The nanobody covered a patch of strands and adjoining loops, with a little helix at its edges, on a putative pterin-4-alpha-carbinolamine dehydratase from Zhouia amylolytica. Acidic, aromatic and aliphatic side chains lay close together on this surface.

Target sequence: MSILSEDLIKIKLQELEYWDYIDGALHTSLDFKSFRDAFAMMTRIAFEAEAQNHHPDWSNVYNNLSIKLFTHDAGGVTEKDIKMATSIENIIKGE

Starting nanobody (VHH): DVQLQASGGGSVQAGGSLRLSCVASQNISSFSTLGWYRQVPGSQRERVALIFGDTIEYAGSVEGRFTISRDNAKNSIYLQMNNLKPEDSAVYYCRARKRTKYWGQGTQVTVSS

Co-folded model of the target and the binder:
């Protein structure tokens, strides 16, 4: 799995609304109405992460969910990270 | 919905300075990221500077010359541009993101040699 160049990452992120490339990783921070809503969303994302066998580095404090995507084995952002970011965005939008 | 109003562009000679301002219609302390981007016609927008929490990142081409800052009391984001070069000529857009990305209308910066 090849590390994507910074330029290519930024191009791919133009199609995503929730994500920024910061300090070598994909980042988002999402506020929900409640802890219950944040946790429910984490559960939906967890099932997708397991299906893709690609898991986020994330944290939850009350109603906030912070997600960092990075491919440790490659030492950078790969297509796996872009795919997971896209899936997460679609889950939240869908919603 | 979030409205962003960018201003401060203009024409300057190479080596000059400009300060861009961007005023938000909502409290900017609630945004995850605040930034400035620029675009030359026919090219994609490129990131110039970004604030993410306590982290600030600059494009390599502007590091040491440009400074991004914020004033939460005025709901404003600034870009101080020093030692301007002709290649800095572009439309500059402020951007803020809570969940999704919101863009200002842009302000033209023209640097002549």
């Amino acid at each position: 799995m090849s590390i994507l160049s910074e330029d290519l990452i930024k191009i791919k992120l133009q199609e995503l609304e929730y994500w920024d490339y910061i300090d070598g990783a994909l980042h988002t921070s999402l506020d929900f109405k409640s802890f219950r809503d944040a946790f429910a969303m984490m559960t939906r994302i967890a099932f997708e992460a397991e299906a893709q066998n690609h898991h986020p580095d994330w944290s939850n404090v009350y109603n906030n969910l912070s997600i960092k995507l990075f491919t440790h084995d490659a030492g950078g952002v790969t297509e796996k990270d872009i795919k997971m970011a896209t899936s997460i965005e679609n889950i939240i939008k869908g919603e | 919905d979030v409205q962003l109003q960018a201003s401060g562009g203009g024409s300057v000679q190479a080596g000059g300075s400009l300060r861009l301002s961007c005023v938000a219609s909502q409290n900017i302390s609630s945004f995850s990221t605040l930034g400035w981007y620029r675009q030359v016609p026919g090219s994609q927008r490129e990131r110039v500077a970004l604030i993410f929490g306590d982290t600030i990142e600059y494009a390599g081409s502007v590091e040491g010359r440009f400074t991004i800052s914020r004033d939460n009391a005025k709901n404003s984001i600034y870009l101080q541009m020093n030692n301007l070069k002709p290649e800095d000529s572009a439309v500059y857009y402020c951007r803020a993101r809570k969940r999704t990305k919101y863009w200002g209308q842009g302000t033209q910066v023209t640097v002549s040699s």

Residues are numbered sequentially along each chain, not by an antibody scheme. All structures were predicted, and each effect came from comparing computed interfaces rather than from measurement. Each step modified the parent, meaning the best design up to that point.

## Step 1: R95Y

In the binder's CDR3, R95 formed a salt bridge with target D20. The predicted effect of tyrosine was negative. Y95 still hydrogen-bonded to D20 and packed against it, which suggests that a neutral contact could not make up for the charge pair.

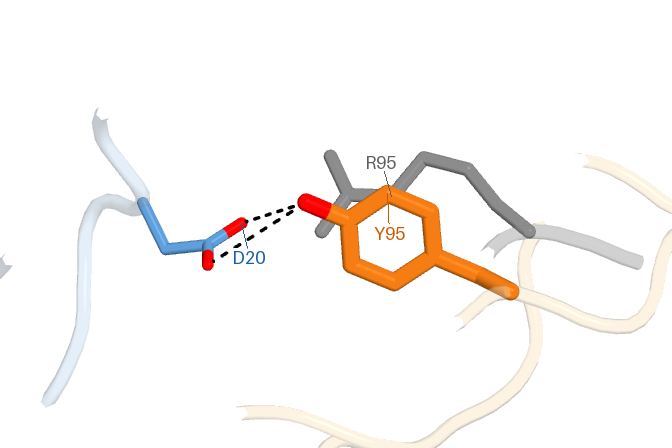
R95Y beside target D20, with the old side chain in gray, the new one in orange and the target in blue. Only one of the repeated predictions is pictured each time, with dashes for its possible hydrogen bonds; the discussion ignores those that don't recur across predictions.

## Step 2: E57I

CDR2 residue E57 lay against target I22 and hydrogen-bonded to the backbone of target D23, close to that residue's own negative charge. With isoleucine, predicted affinity was far lower, and the binder could not be placed reliably. The hydrogen bond may have mattered more than any charge repulsion.

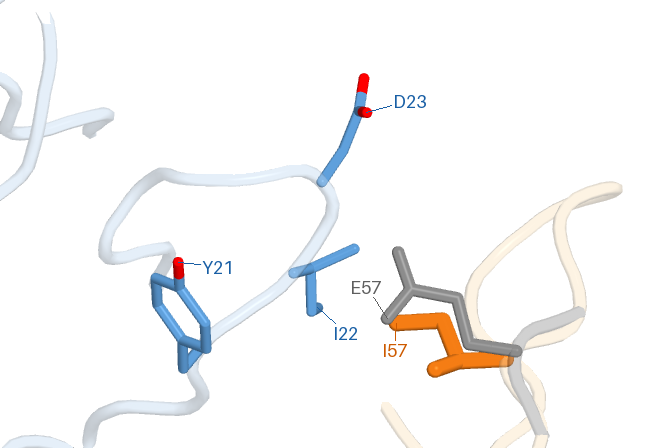
E57I overlaid on the parent's pose, near target Y21, I22 and D23.

## Step 3: F52M+R97Y+R99K

Binder F52 touched target I22 and H27. In CDR3, R97 paired with target D20 and contacted Y18 and T28, while R99 rested on target Y18, L30 and I92 and bonded to the D31 backbone. Together, the replacements were expected to hurt badly. No dependable pose emerged, and this step could not apportion the blame.

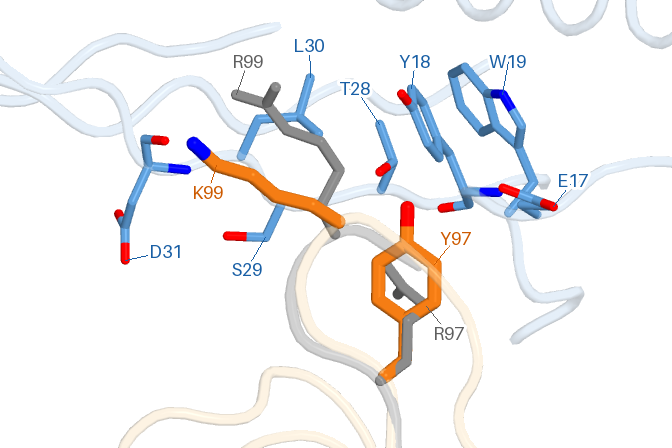
R97Y and R99K overlaid on the parent's pose, near target E17 to W19 and T28 to D31.

## Step 4: T33S

T33, in CDR1, hydrogen-bonded to target D20. Predicted affinity increased with serine, and this variant became the parent.

S33 kept the bond. Elsewhere, binder Q44 and R45 reached target Q14 and binder T55 met target I22, while binder K101 lost its bond to the target W19 backbone. Removing a methyl group while retaining the hydroxyl perhaps let the surfaces settle together more easily.

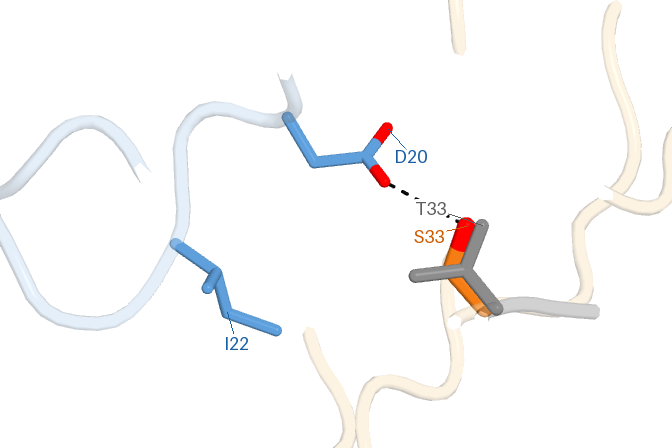
T33S with target D20 and I22.

## Step 5: L34I+T55I+Y58H

Of these binder residues, only T55 in CDR2 had a steady target contact, with I22. The combination had a positive predicted effect, and all three replacements were carried forward.

I55 packed against both target I22 and D23, while I34 and H58 made no lasting contact. Binder F52 gained target T28, binder R97 shifted its backbone bonding from target Y18 to E17 and W19, and the contacts with target Q14 disappeared. Better nonpolar packing at 55 is a plausible explanation, but T55I was never tested alone.

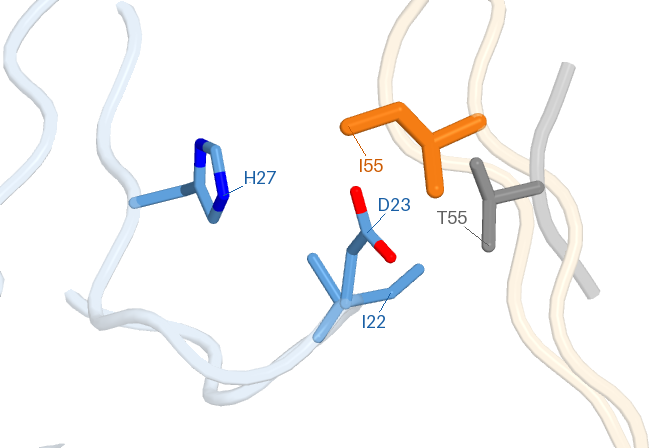
T55I with target I22, D23 and H27.

## Step 6: L50V

L50, in CDR2, sat against target D20 and I22. Predicted affinity decreased sharply with valine. V50 reached only I22, and nearby packing also suffered: binder I55 lost target D23, and binder E57 lost target I22. Valine was probably too short to fill this space.

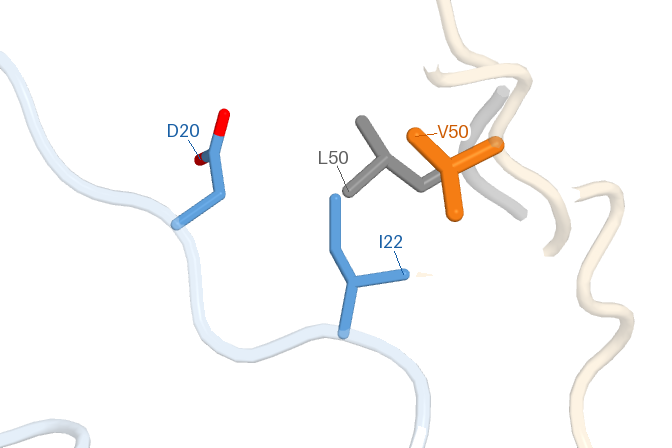
L50V with target D20 and I22.

## Step 7: R95N

Asparagine replaced the arginine that still formed a salt bridge with target D20. Predicted affinity was lower than the parent's. N95 had no steady partner, and binder S33 and L50 lost D20 too, although binder R47 and K101 now paired with it. Taken with R95Y, this suggests that D20 was best served by a positive charge from position 95.

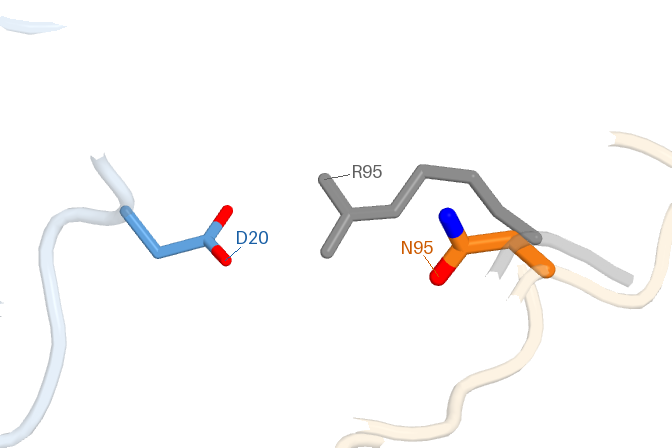
R95N beside target D20.

## Step 8: S30I

S30, in CDR1, had no persistent contact with the target. Isoleucine left predicted affinity essentially unchanged and was not kept. I30 found no partner either, so its added nonpolar surface presumably went unused.

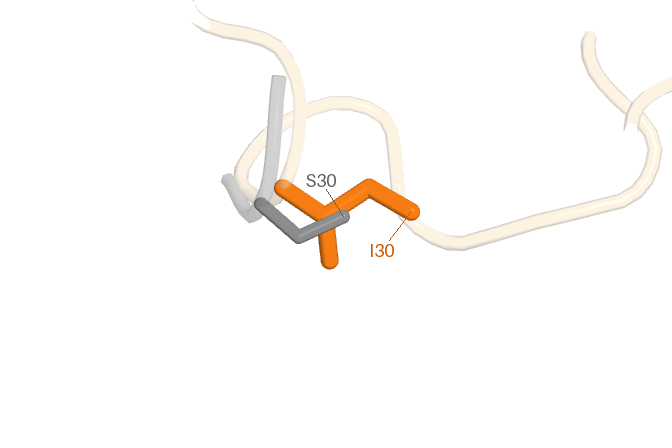
S30I, with no target residue near enough to draw.

## Step 9: F52N+I55Q+R99F

In the parent, F52 covered target I22 and H27 to S29, and I55 touched target I22 and D23. Binder R99 lay on target Y18 and L30 and bonded to the D31 backbone. The predicted effect was strongly negative, with no trustworthy placement of the binder. Making two packing residues polar could have been responsible, as could losing the arginine's hydrogen bond.

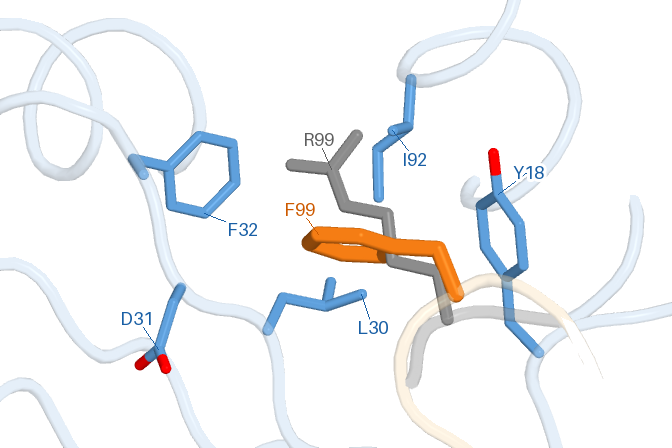
R99F overlaid on the parent's pose, near target Y18, L30, D31, F32 and I92.

## Step 10: S33R

Binder S33 offered its hydroxyl to target D20. Arginine here was expected to hurt severely. The modelled complex was too uncertain to yield contacts. Although a positive charge beside an aspartate looks attractive, there was probably no room for so long a side chain where even threonine did less well than serine.

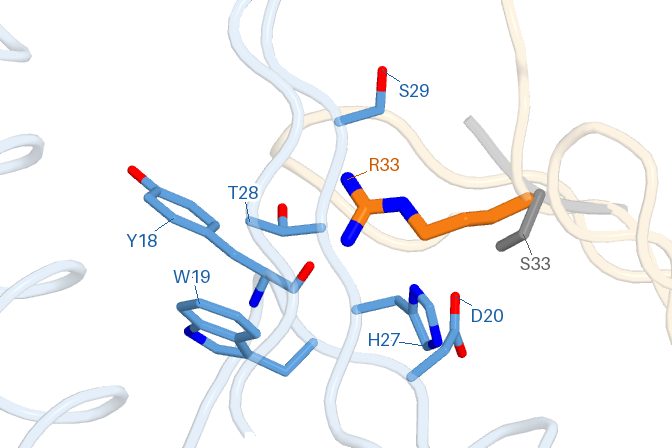
S33R overlaid on the parent's pose, near target Y18 to D20 and H27 to S29.

## Step 11: R97Y

Binder R97 formed a salt bridge with target D20, packed against Y18 and W19, and bonded to the E17 and W19 backbones. Tyrosine alone made predicted affinity much lower, leaving no reliable pose. It likely could not reproduce arginine's combination of charge, reach and hydrogen-bond donors. This replacement might also have been enough to explain step 3, although the parent differed.

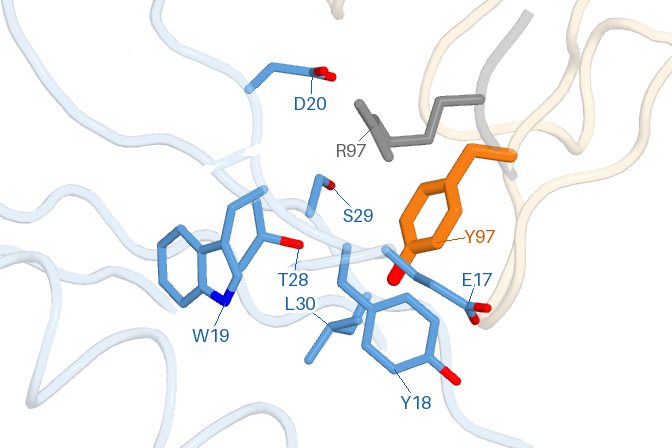
R97Y with target E17 to D20 and T28 to L30.

## Step 12: L50M

Methionine took the place of the leucine resting on target D20 and I22. The predicted effect was about neutral, so the parent kept L50. M50 preserved both contacts, unlike valine, supporting the idea that this position needed a nonpolar side chain of sufficient length.

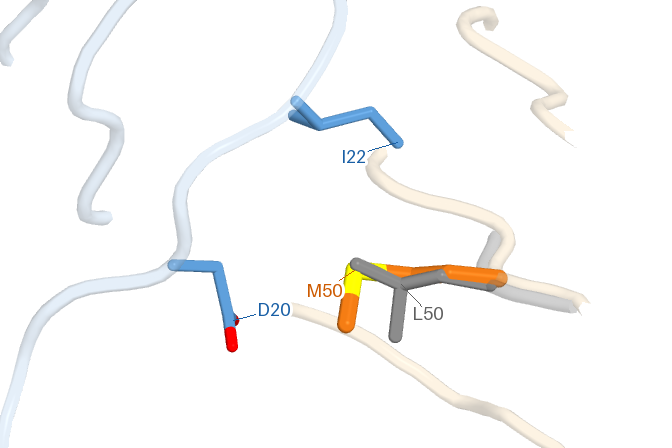
L50M with target D20 and I22.

## Step 13: I55R

Binder I55 leaned on target I22 and D23. With arginine, predicted affinity decreased. R55 retained both contacts and even added a salt bridge to D23, so its own contacts did not explain the loss. Binder R97 traded its backbone bonds to target E17 and W19 for one to Y18, hinting at a cost elsewhere.

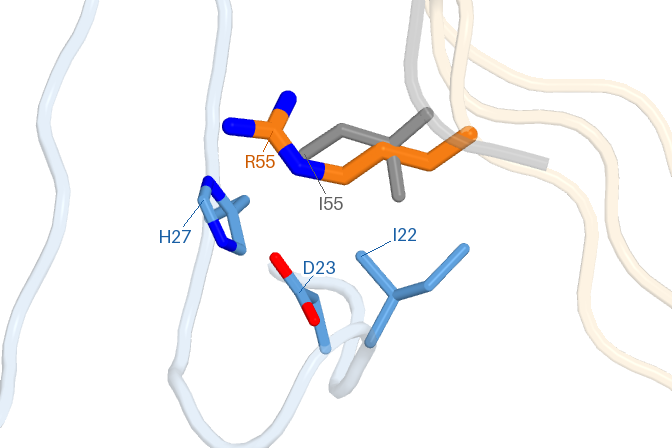
I55R with target I22, D23 and H27.

## Step 14: T100G

T100, in CDR3, packed against target E17 and Y18. Glycine was expected to help, and it was carried forward. G100 only grazed those residues, but binder R97 gained packing against target D20. Less bulk or a more flexible backbone may have let the loop seat that arginine better.

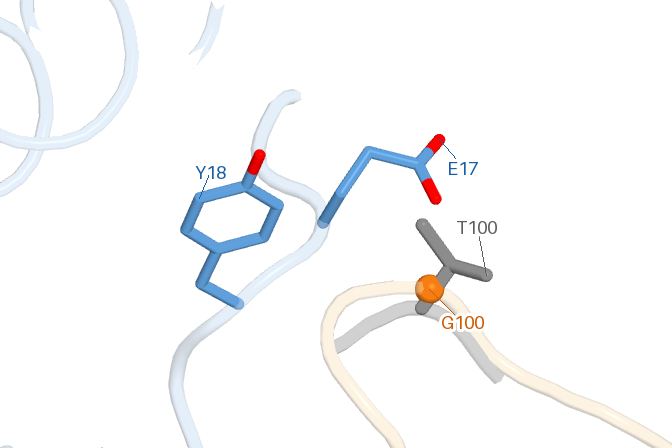
T100G with target E17 and Y18.

## Step 15: S33P

The parent's S33 still hydrogen-bonded to target D20. Proline had a large negative predicted effect. P33 touched target I22 instead, while binder S32, L50 and F52 lost their packing against target S29, D20 and T28, respectively. Proline lacks a hydroxyl and constrains the backbone, and either could have unsettled this region.

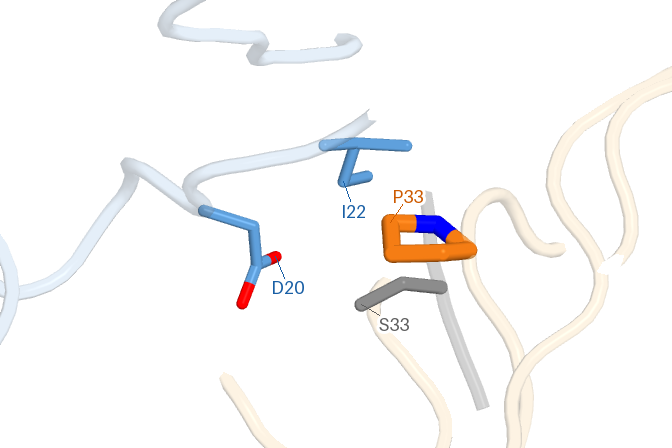
S33P with target D20 and I22.

## Step 16: K101N

K101, in CDR3, only brushed target E17. Predicted affinity was lower with asparagine. N101 made no stable contact, and binder I55 lost target D23. Such small changes explain little, though the lysine may have supplied longer-range attraction to this acidic patch.

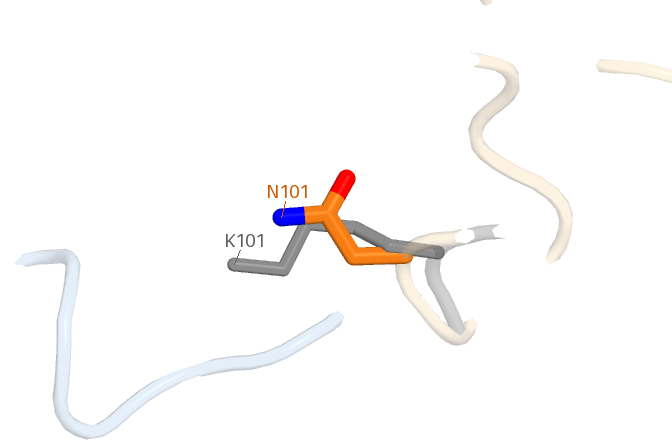
K101N, with no target residue near enough to draw.

## The resulting design and what the predictions favored

The best design came from step 14 and carried T33S+L34I+T55I+Y58H+T100G. Its predicted affinity was far higher than the starting nanobody's, and its interface was modelled with confidence.

Final sequence: DVQLQASGGGSVQAGGSLRLSCVASQNISSFSSIGWYRQVPGSQRERVALIFGDIIEHAGSVEGRFTISRDNAKNSIYLQMNNLKPEDSAVYYCRARKRGKYWGQGTQVTVSS

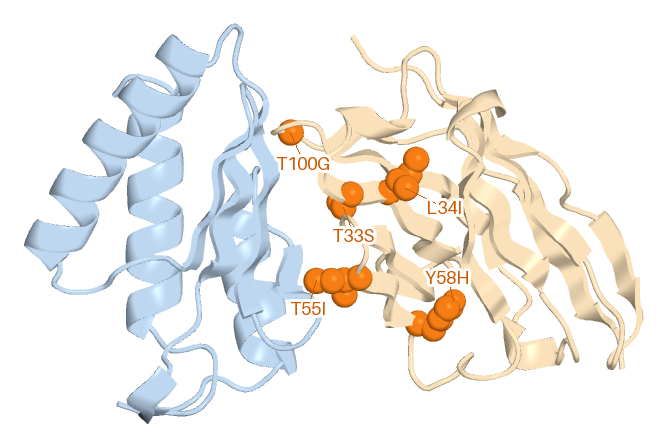
The final complex, with the target in pale blue, the binder in pale orange and side chains that differ from the start as orange spheres.

The predictions favored a binder organized around target D20 and I22. For D20, that meant arginines at binder positions 95 and 97 and a small hydroxyl side chain at 33. Around I22, it meant leucine or methionine at 50, isoleucine rather than arginine at 55, and glutamate at 57 bonding to the target D23 backbone. Binder F52 and R99 extended the interface along target H27 to D31, though neither was replaced alone. In CDR3, glycine was preferred to threonine at 100, and lysine to asparagine at 101.

The predictions argued against removing the positive charge at 95 or 97, shortening residue 50, giving up the hydrogen bond at 57, or putting bulk or proline at 33. They also gave no support to adding arginine merely because an aspartate lay nearby.